The target is a putative pterin-4-alpha-carbinolamine dehydratase: MAQLLGDAEIEAQASKLSGWTRQGFKLETTRKFKDFVEAIAFVNKLVEPAESAGHHPDIEVSYNKVKITLTTHDAGGLTQKDFDLATEISQIN

The starting antibody Fv, numbered sequentially along each chain: VH: QVQLVQSGAEVKKPGSSVKVSCKASGYNFKYSVISWVRQAPGQGLEYLGYIYVFSGYTNYNEKFKGRVTITADKSTSTAYMELSSLRSEDTAVYYCARIYDEDESREGIDVWGQGTMVTVSS VL: DVVMTQSPLSLPVTLGQPASISCRSSQSLLFSNGYNYLNWFQQRPGQSPRRLIYKASNRASGVPDRFSGSGSGTDFTLKISRVEAEDVGVYYCMQNFQDIATFGQGTKLEIK

This is the structural model for those sequences.
């Protein structure tokens, strides 16, 4: 049931995720690291949770910054899958 | 091969509760979505609700809201459905079923458990 | 709630002949992405249901190609091109367009 969450539910769940911002129908965060080596090491840690969940973020690396974007295309916006994976990613250093 | 194996048949008195278990194997349960469906004898299928295992997020068919509770235990790869205040019309086979939800594929139920007969009689 | 209505409810078929089962929903199951969130299941006597078709027309892995699904919006059809003895059972459509799924009443397929 990859059903679109209503605005009230999105706000409720987003308020529990520090560092993530709703951008329309997407959920985004940017992490900053000491250098490129640490940024890539972080990106590599995203592989296992994304593969296990069967849900993959858009990942953009700009030197020491990693931008992560989540959305559910089949639902046309944010679903519980996006918030579940965002929660998992938030626990990765 | 993905499997859902349910607990055994139960006989219950009206007014009591029943808790059916559903043990998953053959895939990563942590991100699973497990639903529950029942079938009264000689009748069709009726959806109870579902759980996103990782977060514990649930939603229930309004007909059963207040009487049904769906939970999951990640450490044992087991989902549970509890139905309270049982009545004779709750006599049915109860199925757990996996909702396939990989990469925005809203495919619905892809794997069913074997079913658990719950009989409510005085 | 989305009401799902199947017809016929009983379908006697001669072995080797085609069979067709209709499913109608009280509201459109067509989502803005172009997919129809309608599934078909088969329940053989004494067994749990098994998936046949998802998203109206996609055959599940391991399902014979004599099974096909079609339709859009509110009207859907499951077809069996040549009925075999193993096809005896009850067939259900299900919508997963809404968060809480609902099923049709079932169509009992029998060999006459």
């Amino acid at each position: 049931m990859a059903q679109l969450l209503g605005d009230a539910e999105i706000e409720a769940q987003a308020s529990k995720l520090s560092g993530w911002t709703r951008q329309g129908f997407k959920l985004e965060t940017t992490r900053k690291f000491k250098d490129f080596v640490e940024a890539i090491a972080f990106v590599n840690k995203l592989v296992e949770p994304a593969e296990s969940a069967g849900h993959h973020p858009d990942i953009e690396v700009s030197y020491n910054k990693v931008k992560i974007t989540l959305t559910t295309h089949d639902a046309g916006g944010l679903t519980q899958k996006d918030f579940d994976l965002a929660t998992e990613i938030s626990q990765i250093n | 091969q993905v499997q859902l194996v349910q607990s055994g048949a139960e006989v219950k008195k009206p007014g009591s509760s029943v808790k059916v278990s559903c043990k998953a194997s053959g895939y990563n349960f942590k991100y699973s979505v497990i639903s529950w469906v029942r079938q009264a004898p000689g009748q069709g299928l009726e959806y109870l609700g579902y759980i996103y295992v990782f977060s514990g997020y649930t939603n229930y068919n309004e007909k059963f809201k207040g009487r049904v509770t769906i939970t999951a235990d990640k450490s044992t790869s087991t989902a549970y459905m509890e139905l309270s205040s049982l009545r004779s019309e709750d006599t049915a086979v109860y199925y757990c079923a996996r909702i396939y939800d990989e990469d925005e594929s809203r495919e619905g139920i892809d794997v069913w458990g074997q079913g658990t007969m719950v009989t409510v009689s005085s | 709630d989305v009401v799902m209505t199947q017809s016929p409810l009983s379908l006697p078929v001669t072995l080797g002949q085609p069979a067709s089962i209709s499913c109608r929903s009280s509201q459109s199951l067509l989502f803005s992405n172009g997919y129809n969130y309608l599934n078909w299941f088969q329940q053989r006597p004494g067994q749990s249901p098994r998936r046949l078709i998802y998203k109206a027309s996609n055959r599940a892995s391991g399902v014979p190609d004599r099974f096909s699904g079609s339709g859009s919006g509110t009207d859907f059809t499951l077809k069996i091109s040549r009925v075999e003895a193993e096809d005896v059972g009850v067939y259900y459509c299900m919508q997963n367009f809404q968060d809480i799924a609902t099923f049709g009443q079932g169509t009992k397929l029998e060999i006459k």

All structures and binding outcomes here are computed predictions, not measurements.

## Mutant 1

In the starting design, heavy-chain F54 rests against target D84, T87 and E88. Heavy-chain D101 makes a backbone hydrogen bond to target K81, and its neighbour E102 touches target G54. Is combining F54→N, D101→W and E102→L harmful or helpful?

Result: Very harmful, the prediction suggests. No reliable pose emerges, and no single substitution can be blamed.

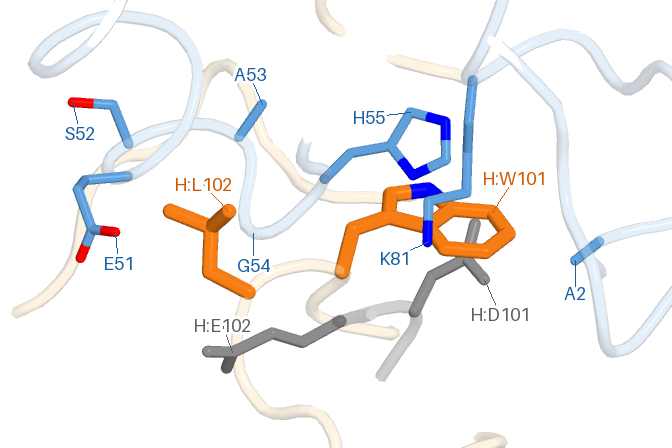
Heavy-chain D101→W and E102→L overlaid on the starting pose near target G54 and K81, with old side chains gray, new ones orange and target residues blue. In every panel, a dashed line is a polar contact in that particular model; only those that persist from model to model count as bonds in the text.

## Mutant 2

Heavy-chain F54→L replaces the ring against target T87, heavy-chain I109→L alters a residue without steady contact, and light-chain Q98→G removes a side chain grazing target M1 and Q3. Is the target expected to be held more firmly?

Result: No, less firmly in the model, with an uncertain pose. Leucine may cover the target helix less well, though its effect is not isolated.

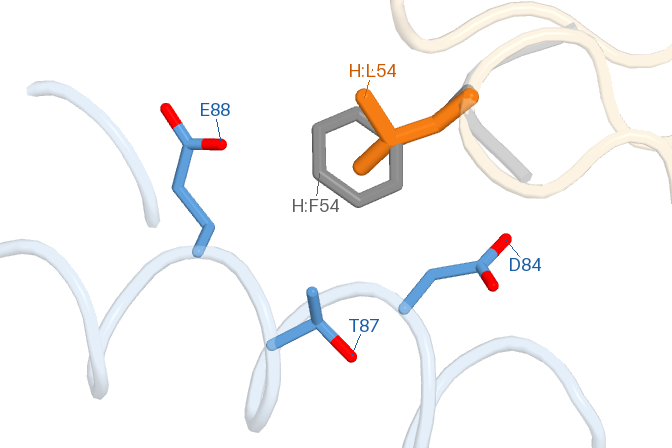
Heavy-chain F54→L beside target D84, T87 and E88.

## Mutant 3

Heavy-chain D101 and D103, in CDR-H3, form backbone hydrogen bonds with target K81 and G54, respectively. Relative to the start, is D101→Q with D103→H predicted to bind more tightly or loosely?

Result: More loosely, as computed. The pose is too uncertain to show why.

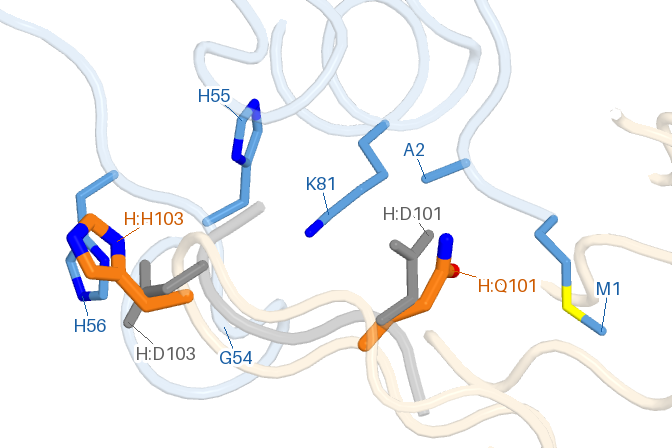
Heavy-chain D101→Q and D103→H near target G54, H55 and K81.

## Mutant 4

Heavy-chain R106 lies against target M1 and A2 and hydrogen-bonds to Q3. Does R106→P make a weaker binder in the model?

Result: No, a stronger one is predicted, and it becomes the current lead. Proline contacts target D74. Heavy-chain D103 gains hydrogen bonds to target H55 and the H56 backbone, while heavy-chain E104 loses one to the target H73 backbone. Proline may restrain CDR-H3 in a shape that seats D103 better.

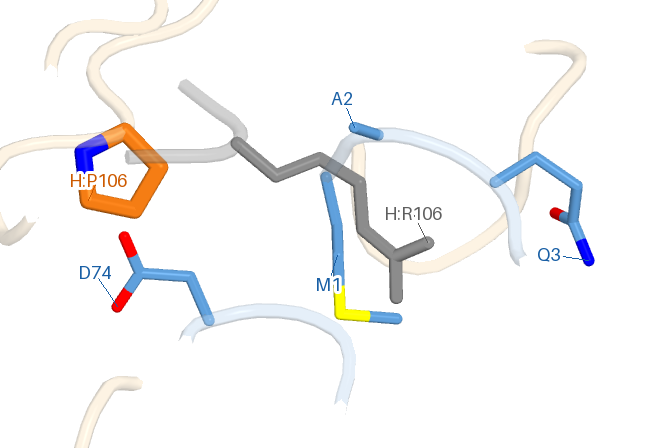
Heavy-chain R106→P with target M1, A2, Q3 and D74.

## Mutant 5

Heavy-chain Y57 covers target L5, E9 and Q80. Heavy-chain E104 makes a backbone hydrogen bond to target D74, despite their like charges. Do Y57→R and E104→R together affect predicted binding at all?

Result: Yes, they weaken it greatly in the model, leaving no dependable pose. Lost tyrosine packing may outweigh any benefit of placing arginines near target acids.

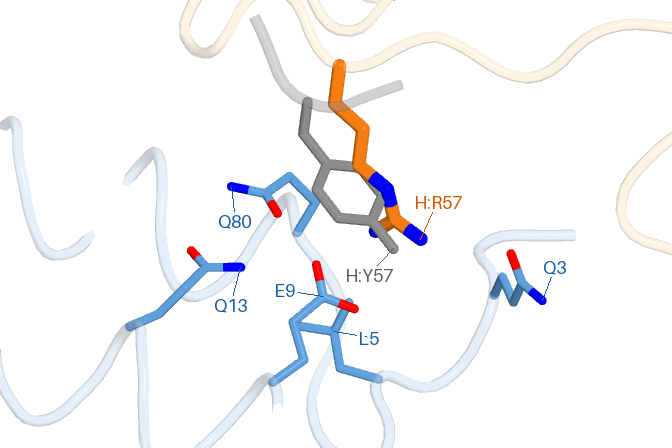
Heavy-chain Y57→R near target L5, E9 and Q80.

## Mutant 6

Heavy-chain E102 touches target G54, and light-chain N96 pairs backbone to backbone with target M1. What is the verdict on E102→P with N96→D: tighter, looser or the same predicted binding?

Result: Tighter, as modelled, and both are carried forward. Light-chain D96 keeps the backbone bond, while heavy-chain P102 only brushes the target. A backbone hydrogen bond to target Q3 shifts from light-chain D99 to F97. Heavy-chain D101 loses a salt bridge to target K81, and heavy-chain P106 leaves target D74. These contacts hardly explain the gain, but loop stiffening might.

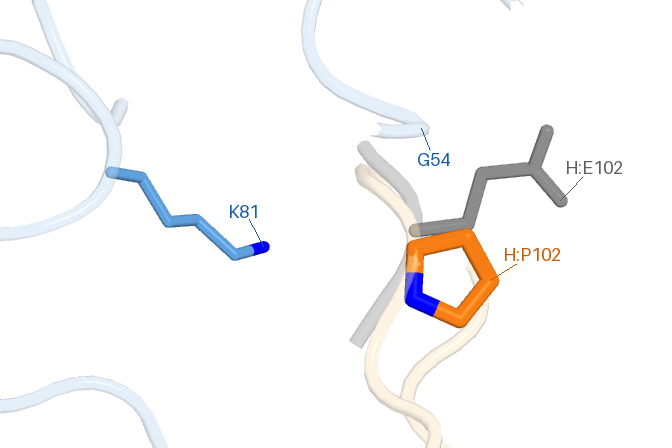
Heavy-chain E102→P beside target G54 and K81.

## Mutant 7

Heavy-chain D101 retains its backbone bond to target K81. Heavy-chain D103 now hydrogen-bonds to target G54, H55 and H56 and forms a salt bridge with K81. Is D101→G with D103→P harmful or helpful?

Result: Severely harmful, by prediction, with no trustworthy pose. Proline lacks both the carboxylate and a backbone NH, so it probably cannot sustain this network. Glycine may also loosen the loop.

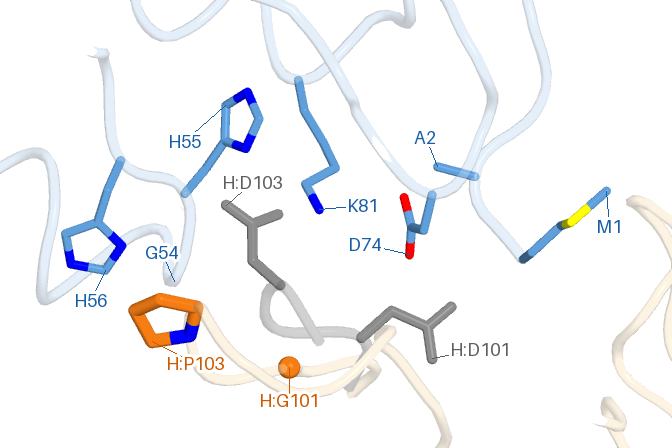
Heavy-chain D101→G and D103→P near target G54, H55, H56 and K81.

## Mutant 8

Heavy-chain Y52 leans on target Q80, and light-chain N33 skims target D74. Would Y52→F with N33→T be expected to hold the target more firmly than the current lead does?

Result: No, far less firmly in the model. Both substitutions look mild, and the unresolved pose offers no explanation.

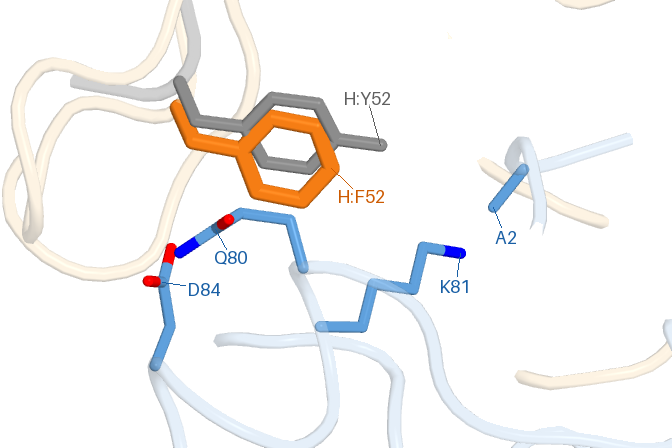
Heavy-chain Y52→F near target Q80, K81 and D84.

## Mutant 9

Heavy-chain K30 forms a salt bridge with target E88, while heavy-chain D103 engages target G54 to H56 and K81. Relative to the current lead, is K30→Y with D103→E a tighter or looser predicted binder?

Result: Much looser, as computed, and differently posed. The tyrosine merely grazes target L4, and the glutamate target Q80. Losing a charge pair, lengthening a closely fitted acid, or both could be responsible.

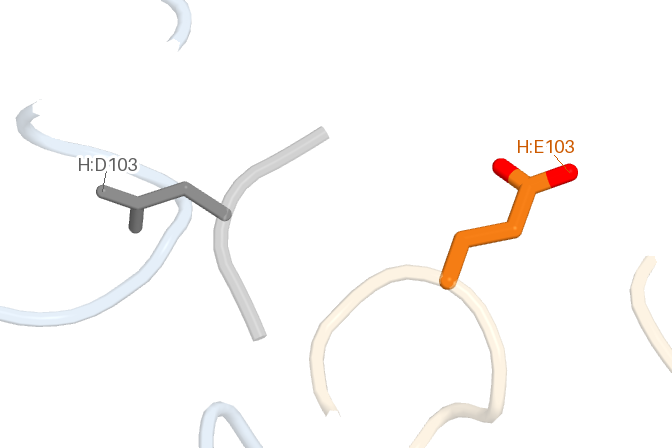
Heavy-chain D103→E, with the old binder overlaid on the new pose and no target residue near enough to draw.

## Mutant 10

Heavy-chain D101 bonds through its backbone to target K81, and light-chain Q98 lightly touches target Q3. Do D101→G and Q98→G make a weaker binder in the model?

Result: Yes, a far weaker one is predicted. Heavy-chain G101 keeps the bond, light-chain G98 grazes target M1, and heavy-chain Y52 gains contact with target K81. Light-chain F97 loses its bond to target Q3. These small shifts explain little, though the glycines may make their loops too flexible.

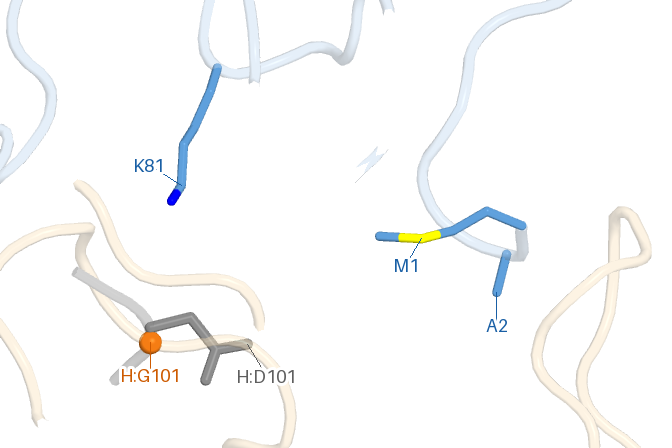
Heavy-chain D101→G with target M1, A2 and K81.

## Mutant 11

Heavy-chain D103 links target K81 with the target loop from G54 to H56. Does D103→T alone do anything to predicted binding?

Result: Yes, computed binding weakens sharply, and no pose is convincing. Neutral, branched threonine presumably cannot reproduce aspartate's salt bridge and hydrogen-bond geometry.

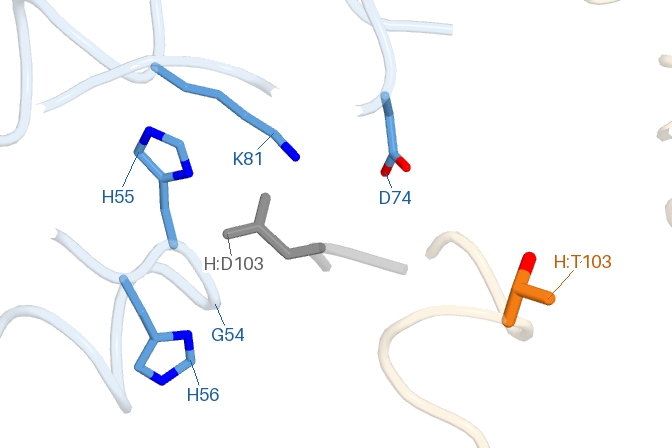
Heavy-chain D103→T overlaid on the earlier pose near target G54, H55, H56 and K81.

## Mutant 12

Heavy-chain Y57, in CDR-H2, spans target L5, E9 and Q80. What is the verdict on Y57→I: tighter, looser or unchanged in the model?

Result: Looser, by prediction. Isoleucine scarcely reaches target Q80 and loses the other contacts, suggesting that hydrophobicity cannot replace the ring's breadth.

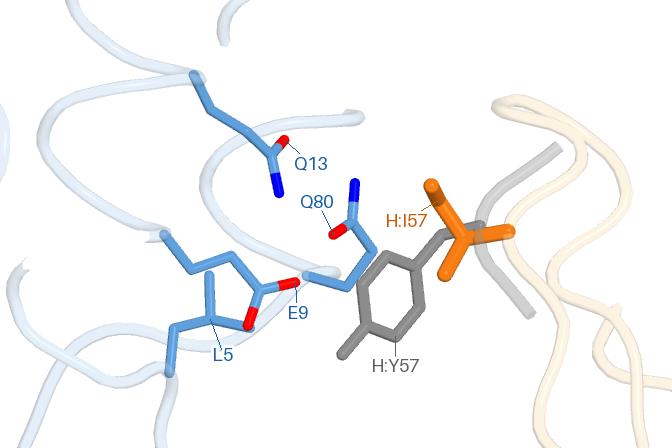
Heavy-chain Y57→I near target L5, E9 and Q80.

## Mutant 13

Heavy-chain Y57→T shortens that same side chain, while light-chain F31→L replaces a ring against target M1 and A75. Is the pair harmful or helpful?

Result: Harmful, the model suggests. Threonine hydrogen-bonds to target Q80 but misses L5 and E9, and leucine keeps only target M1. The new bond apparently cannot repay the lost packing.

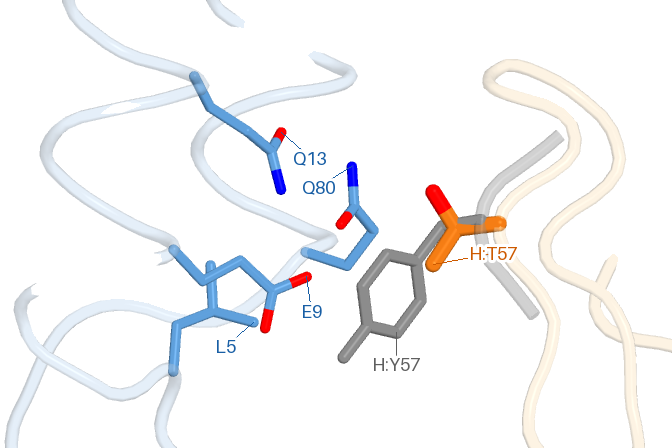
Heavy-chain Y57→T near target L5, E9 and Q80.

## Mutant 14

Heavy-chain Y31 sits on target S52 and A53 and hydrogen-bonds to E88. Heavy-chain E104 lies near acidic target D74, and light-chain D99 touches target Q3. Are Y31→F, E104→R and D99→S together expected to hold the target more firmly?

Result: Yes, far more firmly in the prediction, and all three enter the current lead. Phenylalanine contacts target S52, A53, D84 and E88. Arginine keeps the backbone bond to target D74 without the like-charge pairing, and serine still touches target Q3. Heavy-chain N28 and N59 gain hydrogen bonds to target S52 and Q3, respectively, while light-chain F97 loses its bond to Q3.

Broader packing and reduced repulsion plausibly contribute, though neither is isolated. E104→R also appears in mutant 5, which points to Y57→R as the likelier problem there.

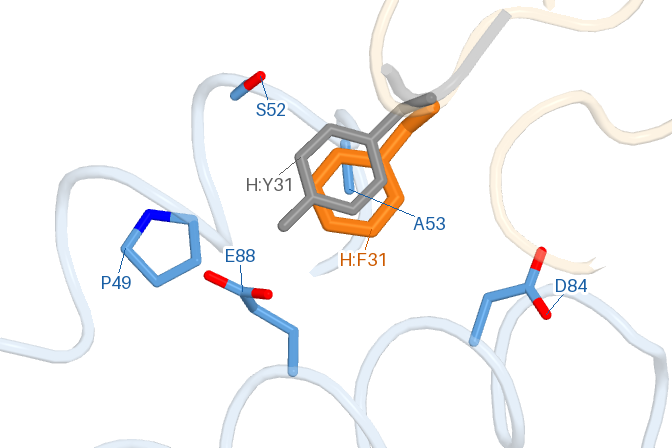
Heavy-chain Y31→F among target S52, A53, D84 and E88.

## Mutant 15

Heavy-chain F31 now nestles against target S52, A53, D84 and E88. Relative to the current lead, is F31→E a tighter or looser predicted binder?

Result: Far looser, as modelled, with no reliable pose. Glutamate probably sacrifices the ring's packing while repelling the target's acids.

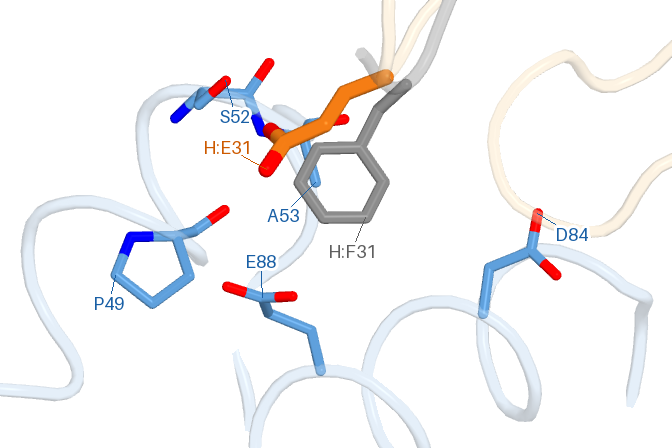
Heavy-chain F31→E overlaid on the earlier pose near target S52, A53, D84 and E88.

## Mutant 16

Heavy-chain K30 pairs with target E88, and light-chain F31 rests on target M1, D74 and A75. Do heavy-chain K30→N and light-chain F31→M make a weaker binder in the model?

Result: Yes, a much weaker one is predicted, and its pose is uncertain. Losing the salt bridge, the flat ring, or both may be the cause.

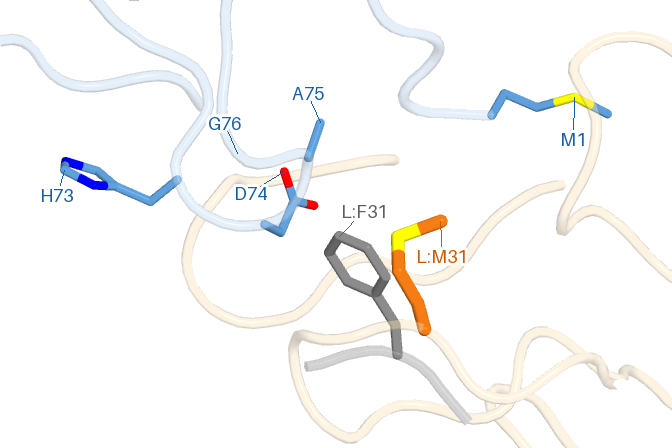
Light-chain F31→M near target M1, D74 and A75.

## What the predictions favor

Mutant 14 is best overall, with far better predicted binding than the start. It carries heavy-chain Y31→F, E102→P, E104→R and R106→P, plus light-chain N96→D and D99→S.

Its sequence: VH: QVQLVQSGAEVKKPGSSVKVSCKASGYNFKFSVISWVRQAPGQGLEYLGYIYVFSGYTNYNEKFKGRVTITADKSTSTAYMELSSLRSEDTAVYYCARIYDPDRSPEGIDVWGQGTMVTVSS VL: DVVMTQSPLSLPVTLGQPASISCRSSQSLLFSNGYNYLNWFQQRPGQSPRRLIYKASNRASGVPDRFSGSGSGTDFTLKISRVEAEDVGVYYCMQDFQSIATFGQGTKLEIK

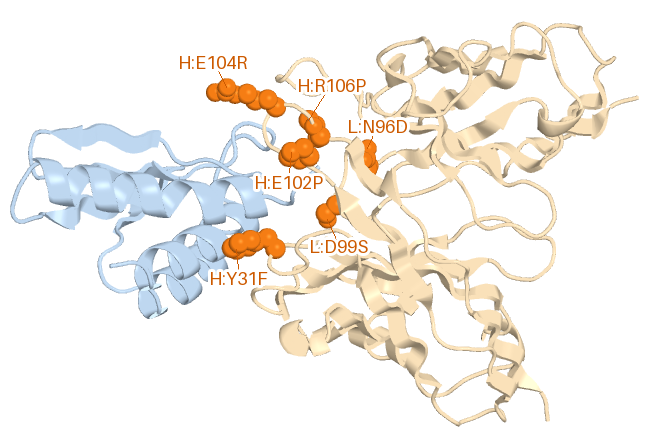
The final complex, with the target pale blue, the binder pale orange and side chains that differ from the start as orange spheres.

The clearest preferences, from single substitutions, are all in the heavy chain: aspartate at 103 for target G54 to H56 and K81, proline at 106, tyrosine at 57 across target L5, E9 and Q80, and a ring rather than an acid at 31.

Combined substitutions suggest, less certainly, keeping heavy-chain K30 opposite target E88, heavy-chain Y52 and F54 along the target helix from Q80 to E88, and light-chain F31 against target M1 and A75. They also favor heavy-chain D101, P102 and R104, with light-chain D96 and S99 at the target's N-terminus.

The predictions argue against shrinking the interface rings, adding glycines to the CDR3 loops, or placing a new acid beside target D84 and E88.